A tryptophan, set beside a histidine in one helix, marked the middle of the site on the target, a bacterial methylated-DNA-protein-cysteine methyltransferase-like protein. Around it lay a neighboring helix, a short loop and a proline-rich, acidic tail. The binder was a nanobody, numbered here sequentially along its chain, as is the target. All structures and binding outcomes were computed, and no affinity was measured.

Target sequence: MTNDTSFYENVYKIVRQIPKGSVATYGLIAHWLGSQRASRAVGWALRAAPSGIPAHRVVKKDGTLAHAGVFGGEDFQRGWLEKEGVTFDQEGKVNMEHHVWPGPDDG

Starting nanobody sequence: QVQLVESGGGLVQVGGSLRLSCVVSGSDVIILSLGWYRQAPGKRREMVADINSGGDTIYAGSVKGRFTISRDNAKKTSYLQMNNVKPEDTGVYYCRLISFTSYWGQGTQVTVSS

In silico complex, binder last:
Amino acid sequence: MTNDTSFYENVYKIVRQIPKGSVATYGLIAHWLGSQRASRAVGWALRAAPSGIPAHRVVKKDGTLAHAGVFGGEDFQRGWLEKEGVTFDQEGKVNMEHHVWPGPDDG
Amino acid sequence: QVQLVESGGGLVQVGGSLRLSCVVSGSDVIILSLGWYRQAPGKRREMVADINSGGDTIYAGSVKGRFTISRDNAKKTSYLQMNNVKPEDTGVYYCRLISFTSYWGQGTQVTVSS
């Protein structure tokens, strides 16, 4: 019953691998970490993320950005993503078909 | 070292069924999820299904309701049950293991004939 890594640290291990121009979803990260129902916990881990973790590259399943209380608001997250080449549809959602990250690279 | 070996591919008639297996060999790998991907000629490799350590599943829309992914932790094996197959299901099917990095099998050919 020894835990080598906390849930938050496992979130950061995955999120730091998301390259510029790509995004992942809270639900997919939660799924990989053992429970699709843990999406809120992923969100809380990302709010607590240390400097250097690209938390802004995590969006909702439909491409909707985080609530205004995260990252200084939706406009800041969008600005960071656009600087990295991420495009948005007319509803302000990420074009997920073009930017979704398929997961960690080969080892 | 980790190896993934797929089996169960082959010819199947339209509307038929086929069961793919992926055996994970190697000790002490942490398995976050096991997935199946496919690649048709001239197309990109696409996710078909994924199952995590808690048994939650994800399916591509094109296979939802027809394919079922499962796992047997004791045998370190993932299964893809393919029912009511269609010609567009033809391709090479790859097993993928996610363990904070990815491992891939060599693939098994599935050909759907009419």

In the starting model, the binder's CDR2 met the target's His31, Gly34 and Gln36, while CDR3 reached from the helix bearing Ile14 across Trp32 to the tail around Pro104. Each step mutated the baseline, the best binder up to that point, and was compared with it.

Step 1. Taken on its own, Ser102Asn appeared to disfavor predicted binding. In CDR3, Ser102 had hydrogen-bonded to the backbone of the target's Pro104 and paired main chain to main chain with Asp105. The variant could not be placed reliably, but a longer amide may have fitted poorly so close to the tail. The mutation was dropped.

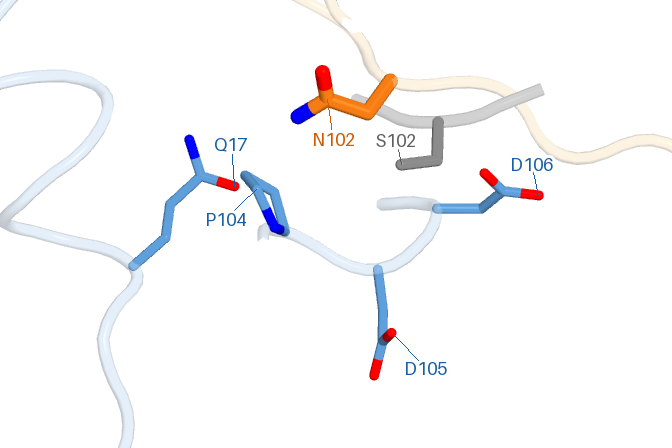
Ser102Asn near the target's Pro104, Asp105 and Asp106, with the old side chain gray, the new one orange and target residues blue. Dashes in these pictures mark polar contacts in a single prediction; some don't hold up in repeat predictions, and the text doesn't count them.

Step 2. The complex bearing Asp56Glu was predicted to be far tighter than the baseline's. In CDR2, Asp56 had rested against the target's Gln36, whereas glutamate also lay against Ser35 and hydrogen-bonded to the Gln36 backbone. With the charge unchanged, the benefit probably came from the reach of the extra methylene. This variant became the baseline.

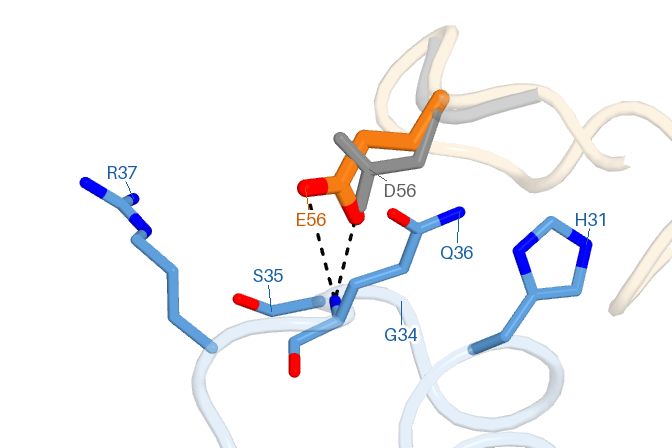
Asp56Glu beside the target's Ser35 and Gln36.

Step 3. Following Leu32Ala/Asp50Pro, the binder was expected to bind much less tightly. Leu32 in CDR1 had only grazed the target's Trp32 and Leu33, and Asp50 in CDR2 had been marginally near His31 and Trp32. Such light contacts did not explain the loss, and no dependable pose emerged. Proline may have distorted its strand, although neither mutation was tested alone. Both were discarded.

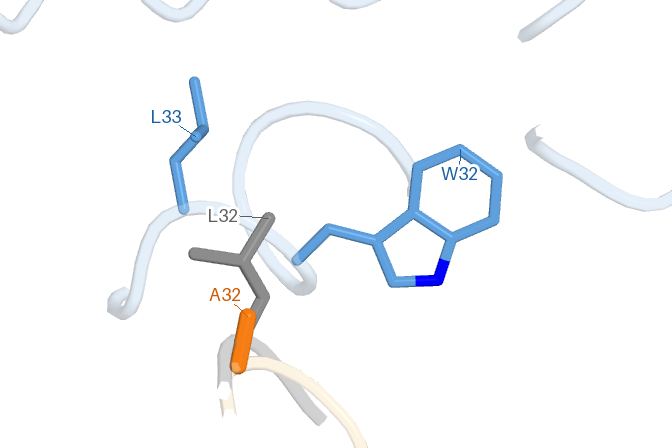
Leu32Ala, laid onto the earlier design's pose, near the target's Trp32 and Leu33.

Step 4. By itself, Ser102Thr appeared to disfavor modeled binding strongly and was rejected. The serine had hydrogen-bonded to the target's Pro104 backbone, with main-chain bonds to Asp105 and Gly107. Threonine retains a hydroxyl, so its added branch may have crowded the tail, though its placement was too uncertain to show this.

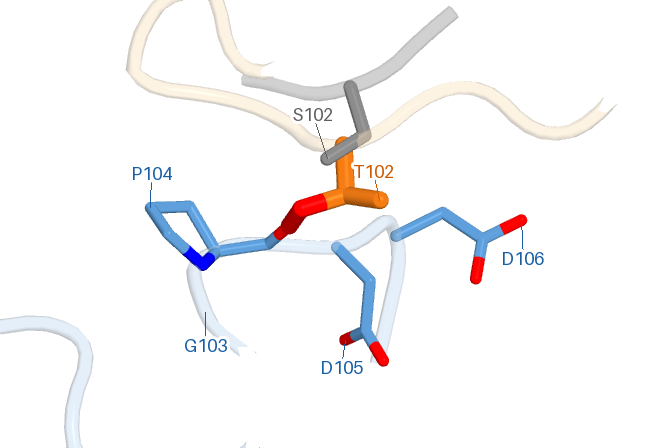
Ser102Thr beside the target's Gly103, Pro104, Asp105 and Asp106.

Step 5. With Ile51His/Asn52Leu, the computed complex was likely much looser than the baseline's. In CDR2, Ile51 had scarcely reached the target's His31, but Asn52 had hydrogen-bonded to its side chain and backbone and had lain against Gly34. Leucine cannot supply those bonds, a plausible cost that could not be separated from the effect of the histidine. The pair gave no credible pose and was abandoned.

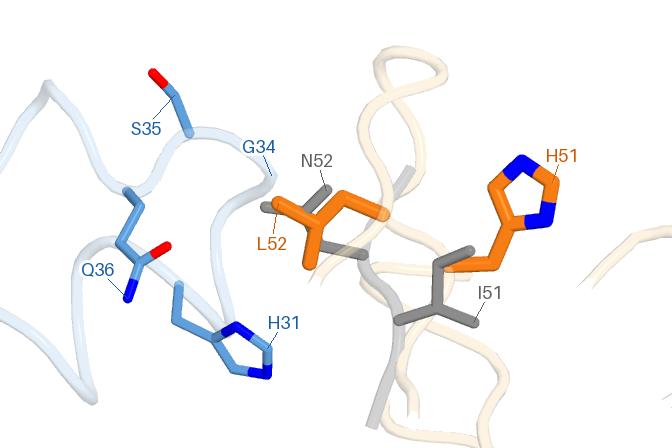
Ile51His/Asn52Leu near the target's His31 and Gly34.

Step 6. After Ile98Arg, the binder was predicted to hold the target far less tightly. Ile98 in CDR3 had sat against the target's Trp32 and Pro104. The arginine variant's position was unresolved, but a flexible, charged side chain presumably suited those nonpolar rings poorly. Isoleucine stayed.

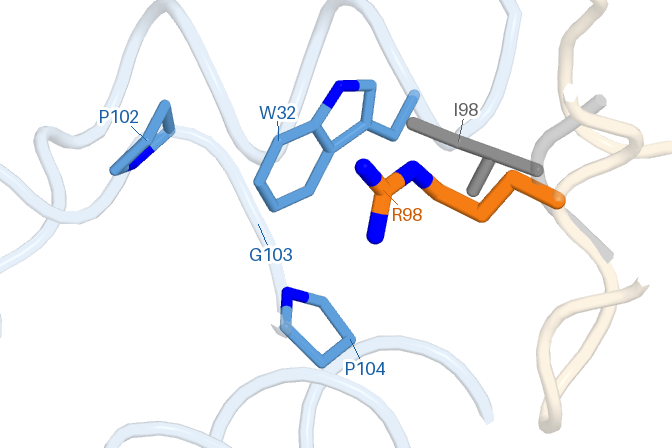
Ile98Arg near the target's Trp32 and Pro104.

Step 7. Taken together, Glu56Ser/Ser102Asn appeared to weaken predicted binding greatly, and the baseline stood. Serine was probably too short to reproduce the contacts of Glu56 with the target's Ser35 and Gln36, while asparagine again displaced the serine bonded to the tail. No reliable pose was found, and the share due to each mutation remained unknown.

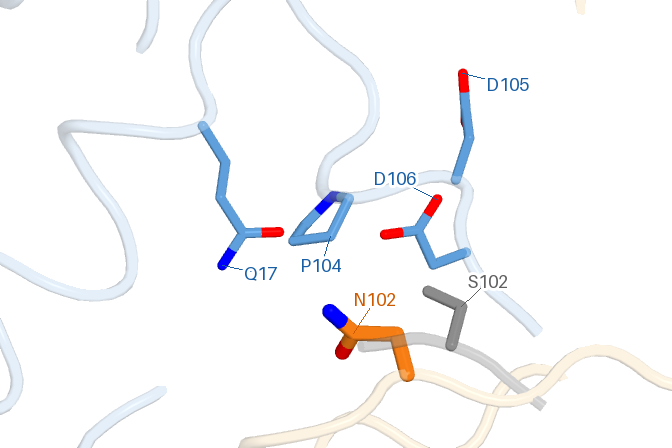
Ser102Asn, from Glu56Ser/Ser102Asn, near the target's Pro104, Asp105 and Asp106.

Step 8. The complex carrying Glu56Tyr/Thr57Asn was modeled as far looser than the baseline's. Both CDR2 residues had hydrogen-bonded to the target's Gln36, Thr57 through its main chain. Asparagine could in principle keep that bond, but a bulky ring next door or an altered loop shape may have disturbed the fit. The variant lacked a trustworthy pose and was set aside.

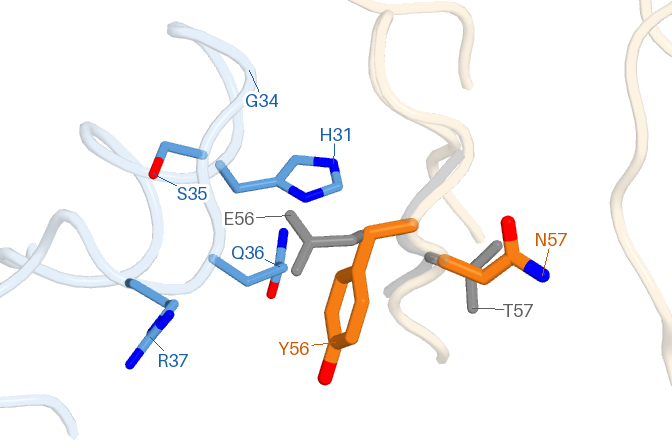
Glu56Tyr/Thr57Asn beside the target's Ser35 and Gln36.

Step 9. Following Gly54Ser, the binder was expected to bind more tightly. Gly54 in CDR2 had hardly met the target's Gly34, whereas serine hydrogen-bonded to its backbone. A target glycine leaves its main chain accessible, and a small hydroxyl seemed well suited to use it. Ser54 joined Glu56 in the baseline.

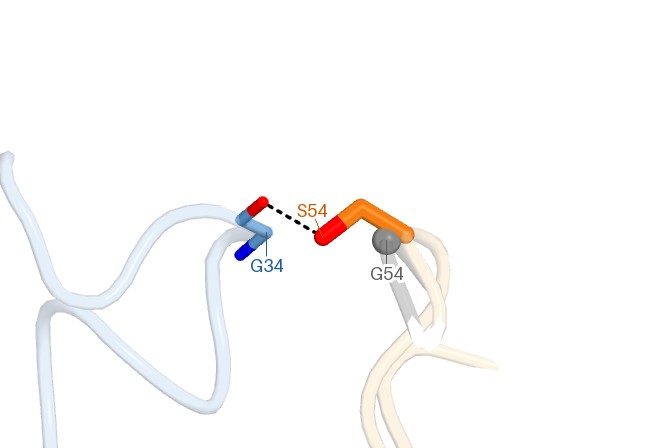
Gly54Ser beside the target's Gly34.

Step 10. On its own, Ile98Ser appeared to disfavor computed binding sharply and was not kept. The model did not settle on a pose, but a small polar residue probably left bare the surfaces of the target's Trp32 and Pro104 that isoleucine had covered.

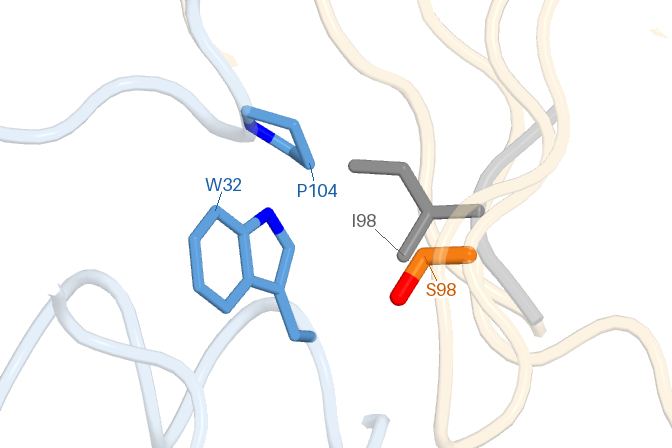
Ile98Ser near the target's Trp32 and Pro104.

Step 11. The complex bearing Ile98Arg, now alongside Ser54, was predicted to be looser than the baseline's. This time a pose was obtained, in which arginine still leaned on the target's Trp32 but had lost Pro104. Length alone evidently did not replace the fit of isoleucine, which was retained.

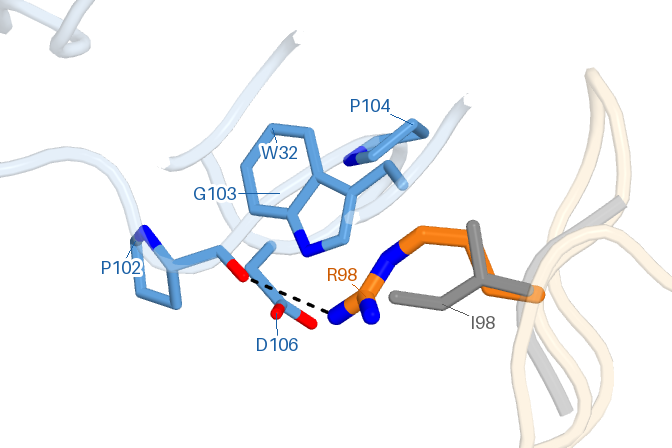
Ile98Arg with the target's Trp32, Pro102, Gly103 and Pro104.

Step 12. With Ser102Asn on this baseline, the binder was expected to bind much less tightly. Asparagine kept the hydrogen bond to the target's Pro104 and lay against Pro104 and Asp105, but main-chain pairing moved from Asp105 and Gly107 to Asp106. Although the binder's Tyr37 gained a bond to the Pro102 backbone, its Ile98 lost Pro104 and its Phe100 lost Gln17 and Leu33. The larger residue seemed to unseat neighboring parts of CDR3, and serine remained.

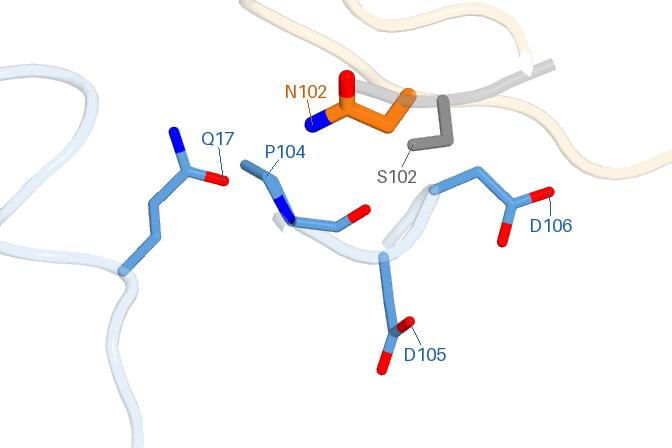
Ser102Asn with the target's Gln17, Pro104, Asp105 and Asp106.

Step 13. Taken alone, Ile58His appeared to disfavor predicted binding heavily. Ile58 in CDR2 had pressed against the target's His31, and a flat, more polar imidazole may have been a poor substitute for its aliphatic surface. No dependable pose was available to confirm this, and the mutation was rejected.

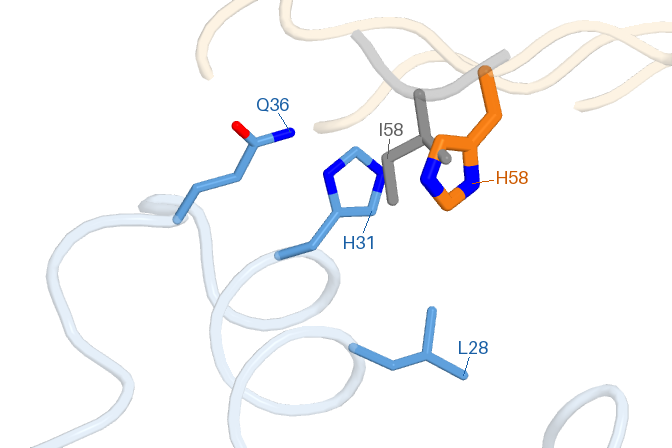
Ile58His near the target's Leu28, His31 and Gln36.

Step 14. The complex with Asp50Ser/Ile98Val was computed to be far looser than the baseline's. Asp50 had hydrogen-bonded to the target's His31 in this baseline, and Ile98 had covered Trp32 and Pro104. Both replacements were smaller and may have fallen short of their partners, but the pose was uncertain and neither could be singled out. Both were dropped.

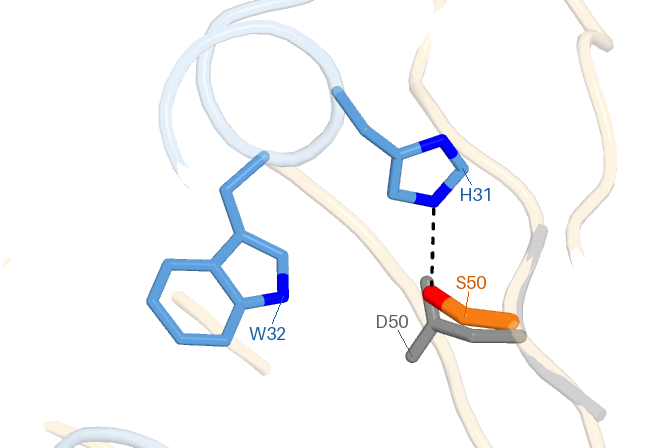
Asp50Ser, from Asp50Ser/Ile98Val, near the target's His31 and Trp32.

Step 15. Following Glu56His/Arg96Leu, the binder was predicted to bind more tightly. His56 touched the target's Gln36 but lacked the glutamate's hydrogen bond and its contact with Ser35. In CDR3, Arg96 had bonded to the backbone of the target's Pro102 and Pro104, whereas leucine lay against Pro102.

The pose shifted, bringing the binder's Leu32, Ser33 and Tyr37 onto the target's Ile14, Trp32 and Pro102, respectively. Meanwhile, the binder's Thr57 lost its bond to Gln36, Ile98 lost Pro104 and Phe100 lost Ile14. The new nonpolar packing may have outweighed the lost bonds, though this step could not apportion the credit. Both mutations entered the baseline.

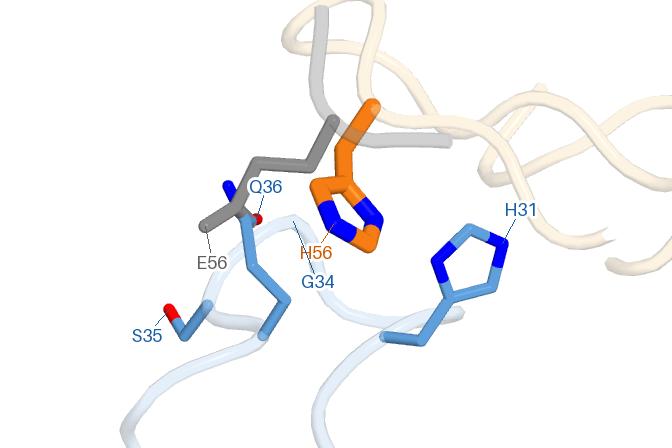
Glu56His, from Glu56His/Arg96Leu, beside the target's Ser35 and Gln36.

Step 16. Taken together, His56Glu/Ile98Tyr appeared to favor predicted binding. Glutamate recovered the target's Ser35 and the bond to the Gln36 backbone. Where Ile98 had touched only Trp32, tyrosine spanned the target's Ile14, Gln17, Trp32 and Pro104 and hydrogen-bonded to Gln17, as might suit a broad ring with a polar tip.

The pose moved again. The binder's Ser33 exchanged packing on Trp32 for a hydrogen bond, Tyr37 reached Gly103, and Arg44 left Pro104 and bonded to the Val100 backbone, while Leu32 lost Ile14. Either mutation could have contributed, and both were carried forward.

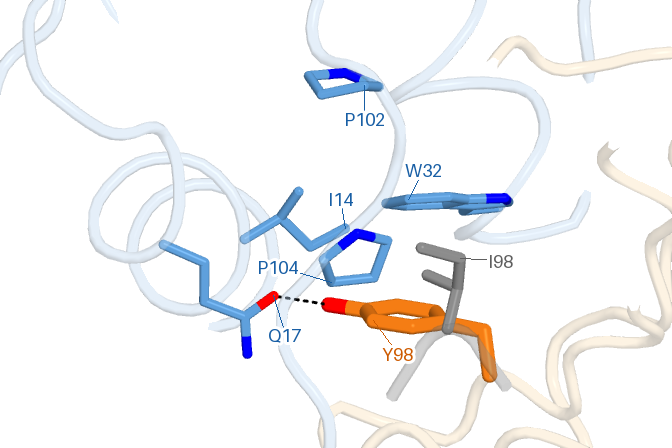
Ile98Tyr, from His56Glu/Ile98Tyr, with the target's Ile14, Gln17, Trp32 and Pro104.

Step 17. The complex bearing Glu56Asp/Tyr98Ile was modeled as looser than the baseline's. Aspartate merely brushed the target's His31, Gly34 and Gln36, and isoleucine kept only Trp32. The binder's Ser33 and Arg44 lost their hydrogen bonds, and new packing, including that of its Met47 on the target's Leu28, apparently did not compensate. Reduced reach at either position could account for the result, and the pair was discarded.

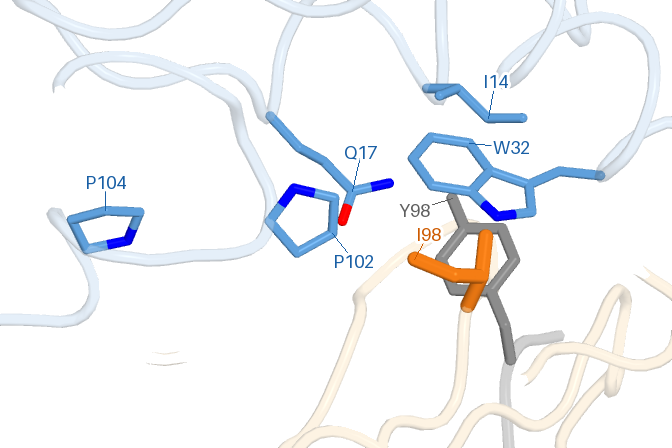
Tyr98Ile, from Glu56Asp/Tyr98Ile, with the target's Ile14, Gln17, Trp32 and Pro104.

Step 18. After Tyr98Gln/Phe100Leu, the binder was expected to bind less tightly. Of the tyrosine's partners, glutamine retained only the target's Trp32. Leucine kept the contacts of Phe100 with the target's Asn10 and Lys13, but lost Ile14, Leu33 and the main-chain bond to Gln17. Removing both rings probably left this surface underfilled, although their separate roles were unresolved. The baseline was unchanged.

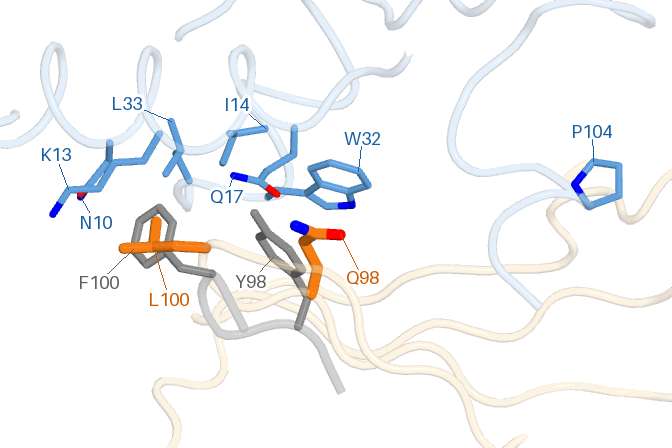
Tyr98Gln/Phe100Leu with the target's Asn10, Lys13, Ile14, Gln17, Trp32 and Leu33.

Step 19. Taken on its own, Leu96Arg appeared to disfavor computed binding. Leucine had by now rested on the target's Pro104, whereas arginine bonded to the Pro102 backbone. The binder's Tyr37 and Ser102 also gained bonds to the tail's backbone, but its Ser33 and Arg44 lost theirs to Trp32 and Val100, and Tyr37 left Gly103. In this background, nonpolar packing on proline seemed preferable to a charged hydrogen-bond donor, and leucine was kept.

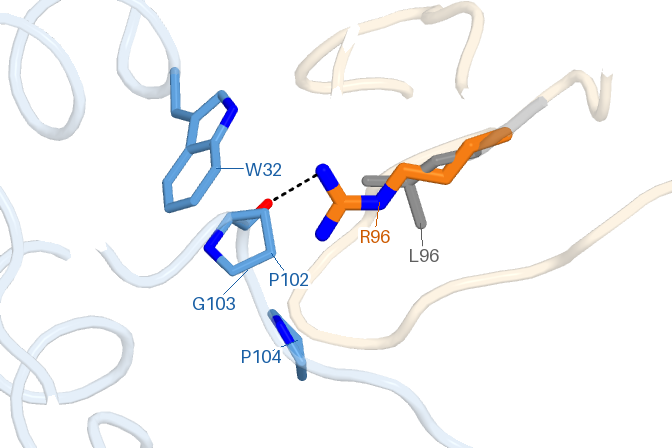
Leu96Arg near the target's Trp32, Pro102, Gly103 and Pro104.

The best design overall was that of step 16, which differed from the start by Gly54Ser/Asp56Glu/Arg96Leu/Ile98Tyr. It was predicted to bind far more tightly than the starting nanobody, with a confidently modeled interface.

Final sequence: QVQLVESGGGLVQVGGSLRLSCVVSGSDVIILSLGWYRQAPGKRREMVADINSSGETIYAGSVKGRFTISRDNAKKTSYLQMNNVKPEDTGVYYCLLYSFTSYWGQGTQVTVSS

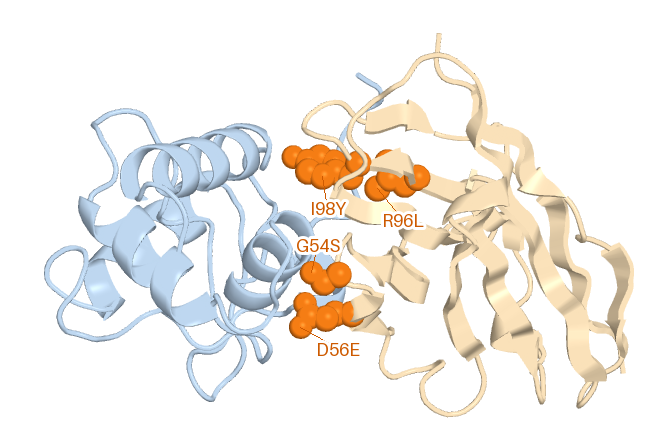
The whole final complex, with the target pale blue, the binder pale orange and side chains that differ from the start as orange spheres.

Against the target's His31 and the Gly34 to Gln36 loop, the predictions favored a CDR2 with polar side chains of suitable reach: serine at 54 and glutamate rather than aspartate at 56, both bonding to exposed backbone. Histidine at 56 was tolerated in one combination. Aliphatic Ile58 was preferred to histidine, and Asp50 and Asn52 bonded to His31, although these two were changed only in paired mutations.

Across the target's Ile14, Gln17, Trp32 and Leu33, the favored design placed aromatic rings at binder positions 98 and 100, with Tyr98 also bonding to Gln17. Along the tail, the predictions favored nonpolar Leu96 and small Ser102, accompanied by contacts from framework Tyr37, Arg44, Arg45 and Trp104, which were never varied. They argued against arginine or serine at 98, a return to arginine at 96 alongside Tyr98, and even modest enlargement at 102.